# Fitting a minibinder to an SMP-30/gluconolactonase/LRE family protein

A tryptophan sits on a strand of this SMP-30/gluconolactonase/LRE family protein, offering both a broad aromatic face and a ring NH that can donate a hydrogen bond. The site around it combines tyrosines, phenylalanines, glycine-rich loops and an arginine.

Target sequence: MTEYRCTWWEYTGRYSEFVGAVSSPIMRNLETGEELSGADLPDGALWVAGGDPDLYPKGPDGLAICCRIPGGHTWFIDGRASNCTMKDETEHRCWVRHGTVGELIHVDKAGKTCAAGAGSIAATGFHGFLHYGVLRDC

Starting 63-residue minibinder: SEEEEELEKIAEKLLEAAKDMSDEEVDKFLHSKKEVLAYKGFSEKTIRRFLNEVMKRHLKEQQ

Here is the predicted structure of the unmutated complex.
Amino acid sequence: MTEYRCTWWEYTGRYSEFVGAVSSPIMRNLETGEELSGADLPDGALWVAGGDPDLYPKGPDGLAICCRIPGGHTWFIDGRASNCTMKDETEHRCWVRHGTVGELIHVDKAGKTCAAGAGSIAATGFHGFLHYGVLRDC
Amino acid sequence: SEEEEELEKIAEKLLEAAKDMSDEEVDKFLHSKKEVLAYKGFSEKTIRRFLNEVMKRHLKEQQ
Repeated sequence: MTEYRCTWWEYTGRYSEFVGAVSSPIMRNLETGEELSGADLPDGALWVAGGDPDLYPKGPDGLAICCRIPGGHTWFIDGRASNCTMKDETEHRCWVRHGTVGELIHVDKAGKTCAAGAGSIAATGFHGFLHYGVLRDC
Repeated sequence: SEEEEELEKIAEKLLEAAKDMSDEEVDKFLHSKKEVLAYKGFSEKTIRRFLNEVMKRHLKEQQ
């Protein structure tokens, strides 16, 4: 079992210099002020999706919150488990996200009607939990 | 592979959309696709490699 303490990041509005390769957005850690390329964010990094918000599932605060998970993948927290049995229900969510930008995030199962696991996350080859600001690989 | 086929279809669409853009416009256009690709399940390494390949093809077509 591996644990990752979550950290909050935001887009700075700046990009790395274009030098014949596609430039990268620069992100800033909300607590420390450290800056990294978005591609280099550590596992457990959290941020608000910067694109068209209508493309992504949103939480109750209207935000689409992303988490970096192992392997360089991005988990869209307010979405569905990969094993969700209610795929045709457009408003169904497998999880309930507690917390918003800058807060400790906690993710629970959204009730008893979905066959997804008991509050576990199953996304892009990652299976684990996000509890009280800690991402756990199980 | 299924992944390679999906990416090639996306590349064709991106190149067509970008054909009259300047290099800076293409860079910004490709930025806008990073999170959509991440939402489709591609890793940051795959996304970077893919978008750089699309940029290279665009630059070659401008010769």

The binder met the target mainly through its second and third helices and the loop between them, with its E35 reaching that tryptophan, W47. All structures and binding changes described here came from computation, not experiment. Each trial was built on, and compared with, the best design so far.

## Trial 1: G41->A

G41->A produced a large predicted loss. In the binder's connecting loop, G41 had hydrogen-bonded through its backbone to target H73; the alanine variant could not be placed reliably. Glycine can adopt backbone angles that strain other residues, and this turn may have needed them.

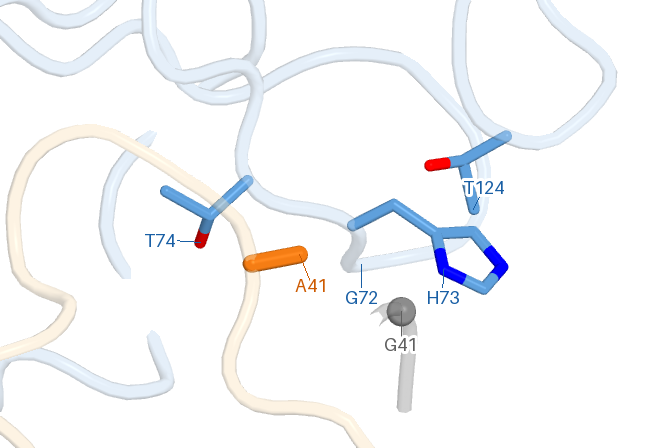
G41->A laid onto the earlier pose near target G72, H73 and T74, with the old residue gray, the new one orange and the target's residues blue. In every panel, a dashed line is a polar contact in that particular model; the text counts only contacts that most of the models share.

## Trial 2: D27->Q/H31->Y/E35->Y

The predicted effect of D27->Q/H31->Y/E35->Y was strongly negative. On helix 2, D27 and H31 had both hydrogen-bonded to target S23, and neither replacement did. Binder Y35 kept its bonds to target Y11, W47 and G50 and packed more widely. Releasing S23 may have outweighed that packing, though no single change could be blamed.

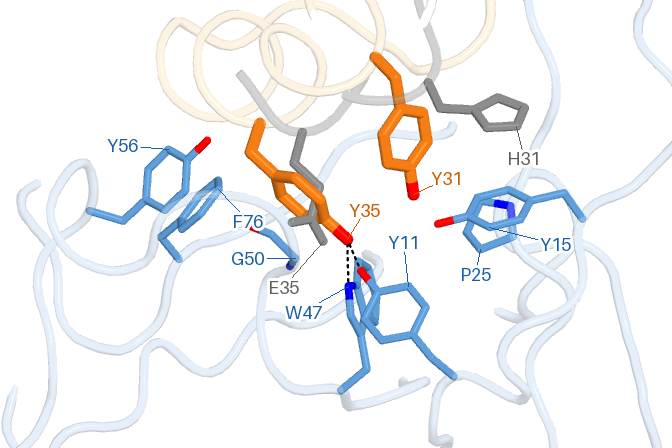
E35->Y and H31->Y with target Y11, Y15, P25 and W47.

## Trial 3: D27->E/K34->A/L51->M

D27->E/K34->A/L51->M was expected to reduce affinity. Binder E27 still bonded to target S23 but no longer packed against it or F18, while A34 gave up the lysine's bond to the S23 backbone. On helix 3, M51 settled against target V22, apparently too little compensation.

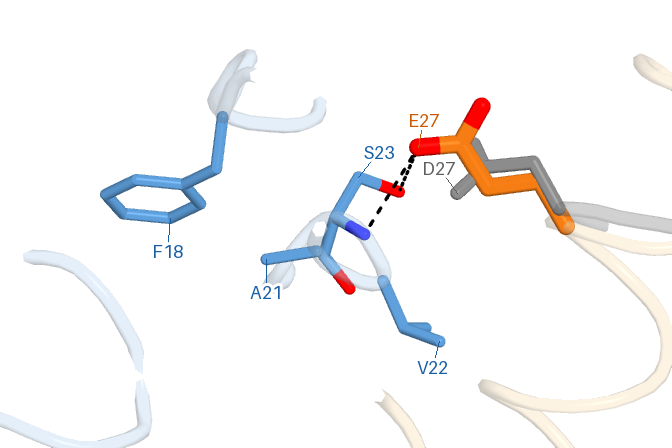
D27->E beside target F18, V22 and S23.

## Trial 4: D27->A/A38->D

A large predicted loss followed D27->A/A38->D, and the model found no convincing arrangement for the complex. Alanine could not supply the binder aspartate's side-chain bonds to target S23. Meanwhile, position 38 of helix 2, which had grazed target T74 and F76, acquired a charge that would be costly to bury. Either could have been responsible.

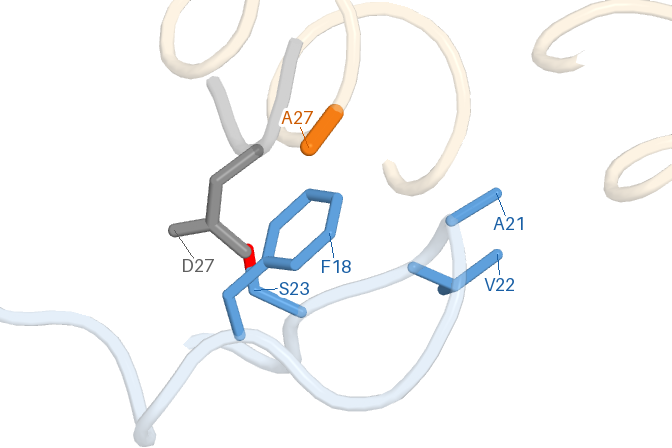
D27->A near target F18, V22 and S23.

## Trial 5: H31->N/K34->F/E44->D

H31->N/K34->F/E44->D left predicted affinity about level, so it was not adopted. Binder N31 bonded to both the side chain and backbone of target S23, while F34 lost the lysine's bond and hardly reached the target. On helix 3, D44 kept the salt bridge to target R68 and added bonds to T74, but binder G41 let go of target H73. These shifts may have cancelled.

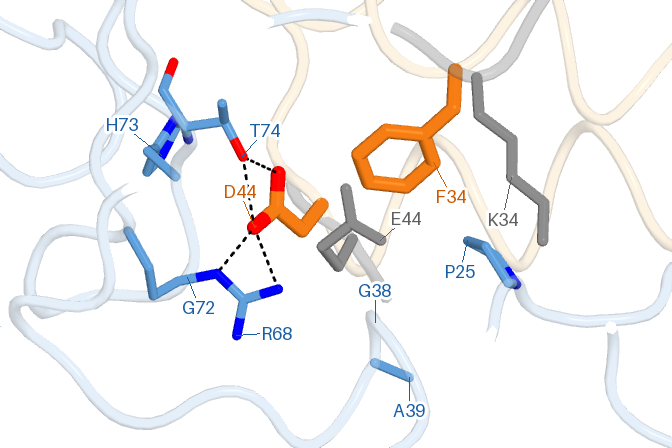
E44->D and K34->F with target P25, R68, H73 and T74.

## Trial 6: E35->Q

The predicted effect of E35->Q was neutral, and the glutamate stayed. The binder's glutamine kept hydrogen bonds to target Y11 and the G50 backbone, lost the one to W47, and gained packing against Y56 and F76. A negative charge therefore seemed optional here.

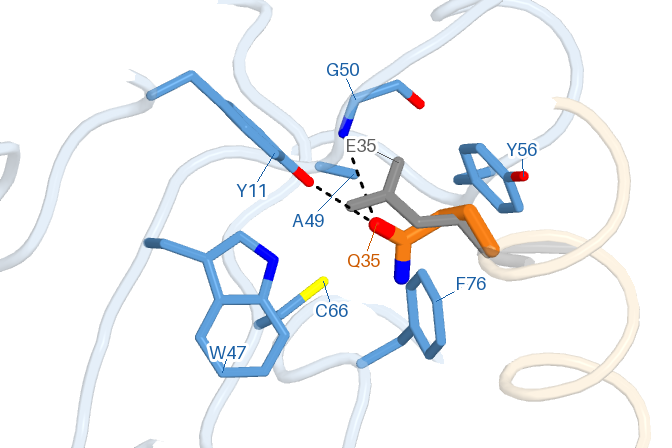
E35->Q among target Y11, W47, G50, Y56 and F76.

## Trial 7: E44->H

E44->H was expected to reduce affinity sharply. The binder's histidine preserved the backbone bond to target G72 but lost the R68 salt bridge and the packing against A39 and R68. Perhaps a short, rigid ring fitted poorly where a flexible chain had lain.

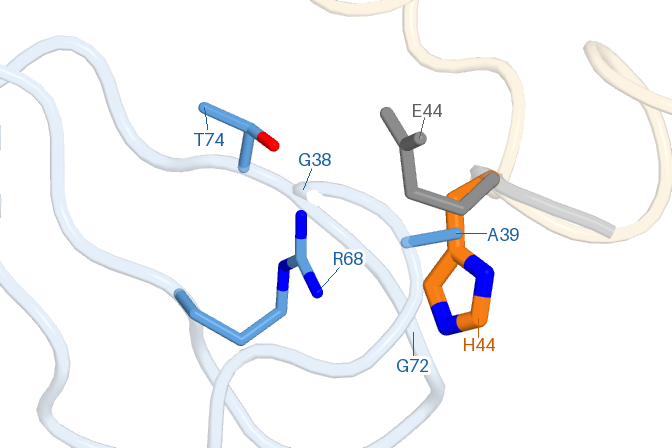
E44->H near target A39, R68 and G72.

## Trial 8: K34->I

K34->I brought a predicted gain and was carried forward. The binder's lysine had bonded to the backbone of target S23; isoleucine instead packed against P25. A compact hydrophobic side chain suits a proline ring, which probably explains the advantage. Neither alanine nor phenylalanine had made that contact.

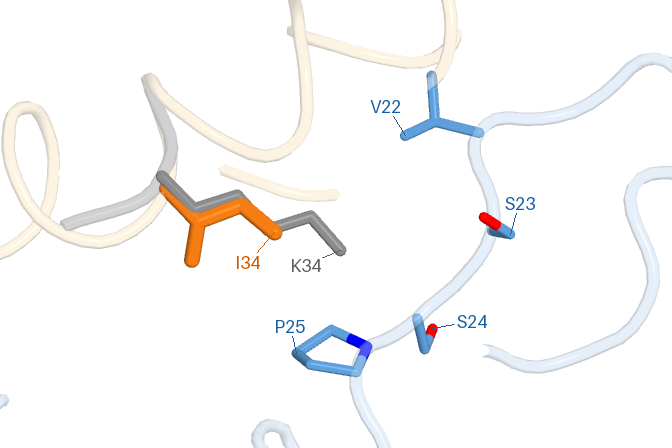
K34->I beside target S23, S24 and P25.

## Trial 9: H31->N/E35->D/V36->P

The predicted effect of H31->N/E35->D/V36->P was positive, and all three joined the best design so far. Binder N31 preserved the histidine's bonds to target S23. The shorter D35 still reached target Y11, W47 and G50, though no longer G51. P36 exchanged valine's backbone bond to target Y56 for packing against L55 and Y56. Shorter or stiffer residues lose less freedom on binding, which may have helped, but their contributions were not separated.

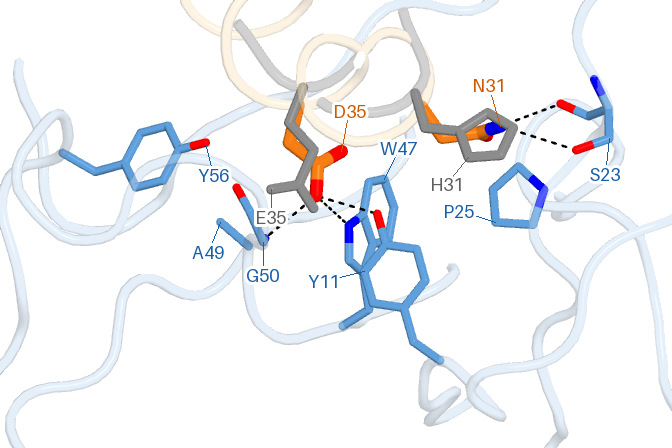
E35->D and H31->N with target Y11, S23, W47 and G50.

## Trial 10: S22->T/K28->R/E44->D

S22->T/K28->R/E44->D gave a large predicted loss, with no dependable model of the complex. In the binder, loop residue S22 had made no lasting target contact, K28 on helix 2 had rested on target Y15, and E44 had paired with target R68. All three changes were conservative, and D44 had been tolerated in trial 5, so the contacts left this result unexplained.

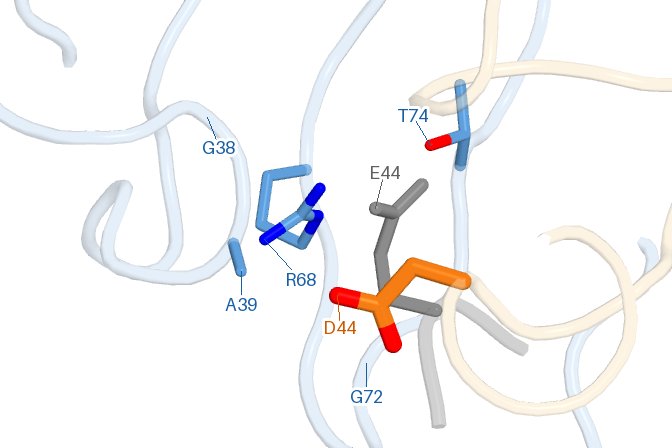
E44->D near target A39, R68, G72 and T74.

## Trial 11: Y39->F

Y39->F was expected to reduce affinity greatly. Near the end of helix 2, the binder's tyrosine had nestled against target L55, Y56, P57 and F76. Phenylalanine made only glancing contact, and farther away binder N31 lost its bond to the target S23 side chain. The hydroxyl had no modelled bond to the target, yet removing it seemed to shift how the helix sat.

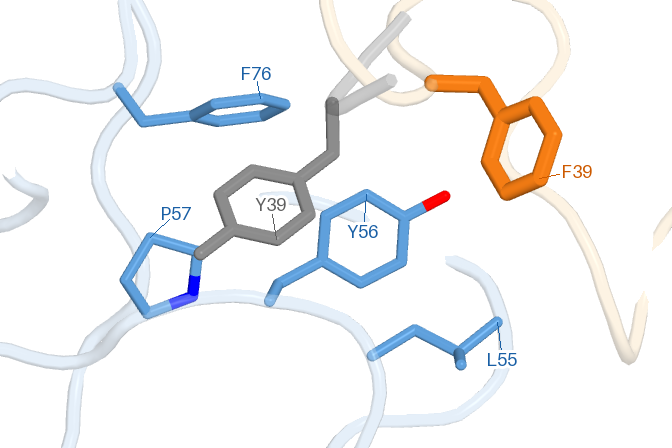
Y39->F beside target L55, Y56, P57 and F76.

## Trial 12: D23->K/K28->R

A predicted gain came with D23->K/K28->R, and both were kept. These helix 2 positions retained their partners, K23 packing on target F18 and R28 on target Y15. Long, positively charged side chains can lie favorably against aromatic rings, a plausible benefit here. Binder N52, M55 and K56 also gained contacts with target A21, although binder L30 and M55 lost packing on V22 and F18, respectively. R28 was evidently tolerable without its trial 10 companions.

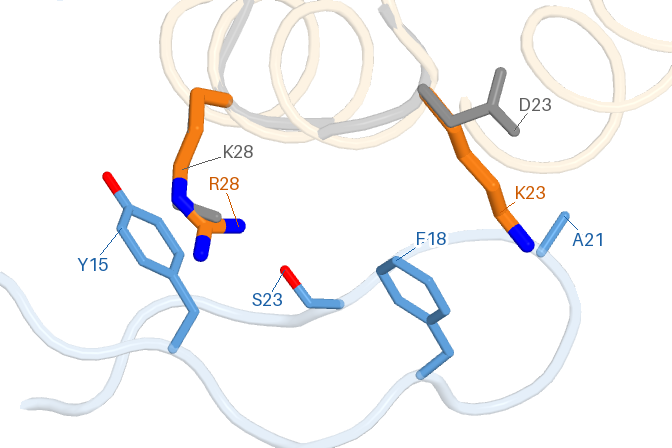
K28->R and D23->K with target Y15 and F18.

## Trial 13: D35->E/A38->W

For D35->E/A38->W, the predicted effect was negative. Binder W38 spread across target W47, T74 and F76, where alanine had touched only T74. However, E35 lacked the aspartate's bond to W47, binder P36 lost its packing, and binder Y39 left target L55. The bulky ring may have pushed its neighbors out of place.

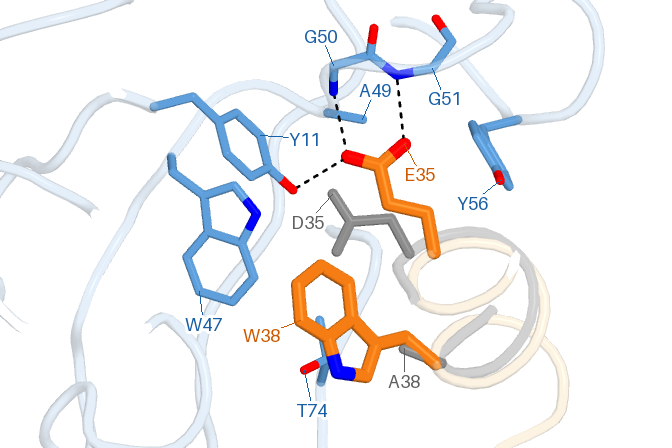
D35->E and A38->W among target Y11, W47, Y56 and T74.

## Trial 14: D35->N/A38->L/R48->Q

D35->N/A38->L/R48->Q led to a large predicted loss. Binder N35 kept bonds to target Y11 and G50 but not W47, and L38 added packing on F76. On helix 3, Q48 traded the arginine's bond to target S24 for contact with A39. Binder P36 also left target Y56, again suggesting crowding from position 38, though the other changes could have contributed.

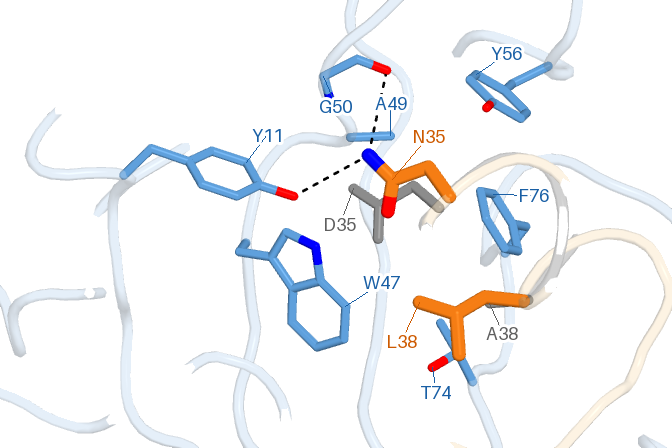
D35->N and A38->L with target Y11, W47, T74 and F76.

## Trial 15: L51->K

L51->K was expected to leave affinity essentially unchanged and was set aside. The binder's leucine had only brushed target V22; lysine packed against it and bonded to the S23 backbone. Binder N31 lost its own bond to that backbone, so one partner may simply have replaced another.

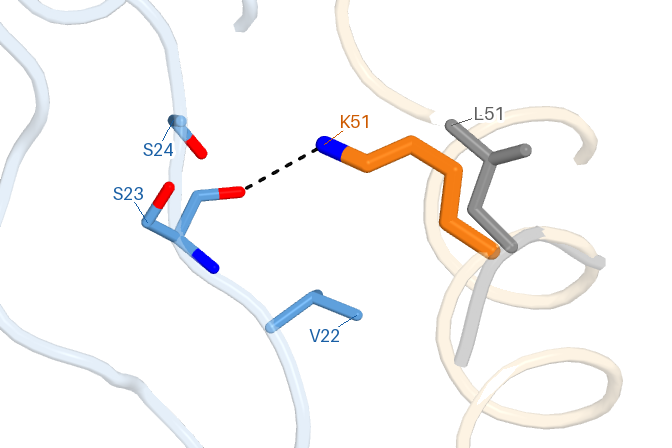
L51->K beside target V22, S23 and S24.

## Trial 16: E44->K

E44->K gave no clear predicted gain or loss, and the glutamate remained. Lysine replaced the salt bridge with a like charge near target R68, yet kept the G72 backbone bond, packed on target A39 and bonded to its backbone. The salt bridge thus looked replaceable. Histidine may have fared worse because it lost the bridge without finding such compensation.

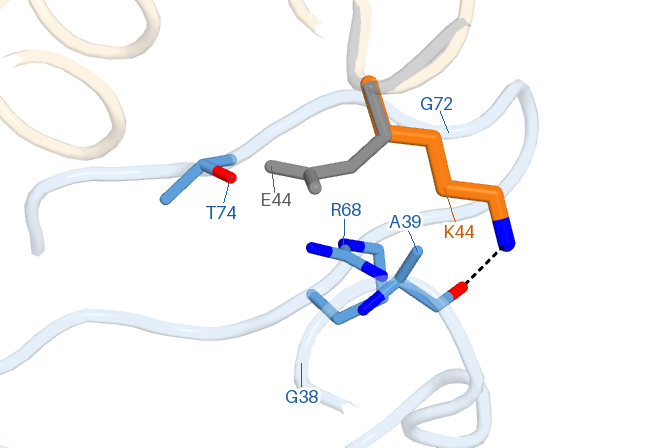
E44->K near target A39, R68 and G72.

## The resulting design

The best design overall came from trial 12 and carried D23->K/K28->R/H31->N/K34->I/E35->D/V36->P. It showed a large predicted gain over the start, with a confidently modelled interface.

Final sequence: SEEEEELEKIAEKLLEAAKDMSKEEVDRFLNSKIDPLAYKGFSEKTIRRFLNEVMKRHLKEQQ

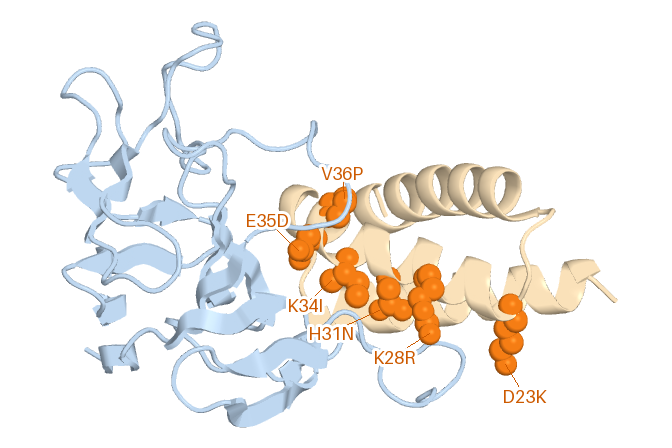
The final complex, with the target pale blue, the binder pale orange and side chains that differ from the start as orange spheres.

## What this target wants

The predictions favor a second helix that matches polar and nonpolar patches in turn. Binder D27 and N31 supplied short hydrogen-bonding side chains for target S23, and D35 did the same for target Y11, W47 and G50. Compact hydrophobic residues suited binder positions 34 and 36, against target P25 and L55/Y56, respectively. Long, basic K23 and R28 lay against target F18 and Y15. Of the adopted changes, only K34->I was tested alone.

Single changes argued strongly for keeping binder Y39 and G41. Binder position 44 accepted glutamate or lysine, both long and flexible, while aspartate gave mixed results in combinations. Farther along helix 3, binder R48, N52, M55 and K56 held the target loop spanning A21 to S24.

The predictions discourage phenylalanine at binder position 39, alanine at 41 and histidine at 44. Replacing binder D27, or putting bulk or charge at A38, also accompanied predicted losses each time, though always alongside other changes. Extra contacts at one position were a poor guide when neighboring residues lost theirs.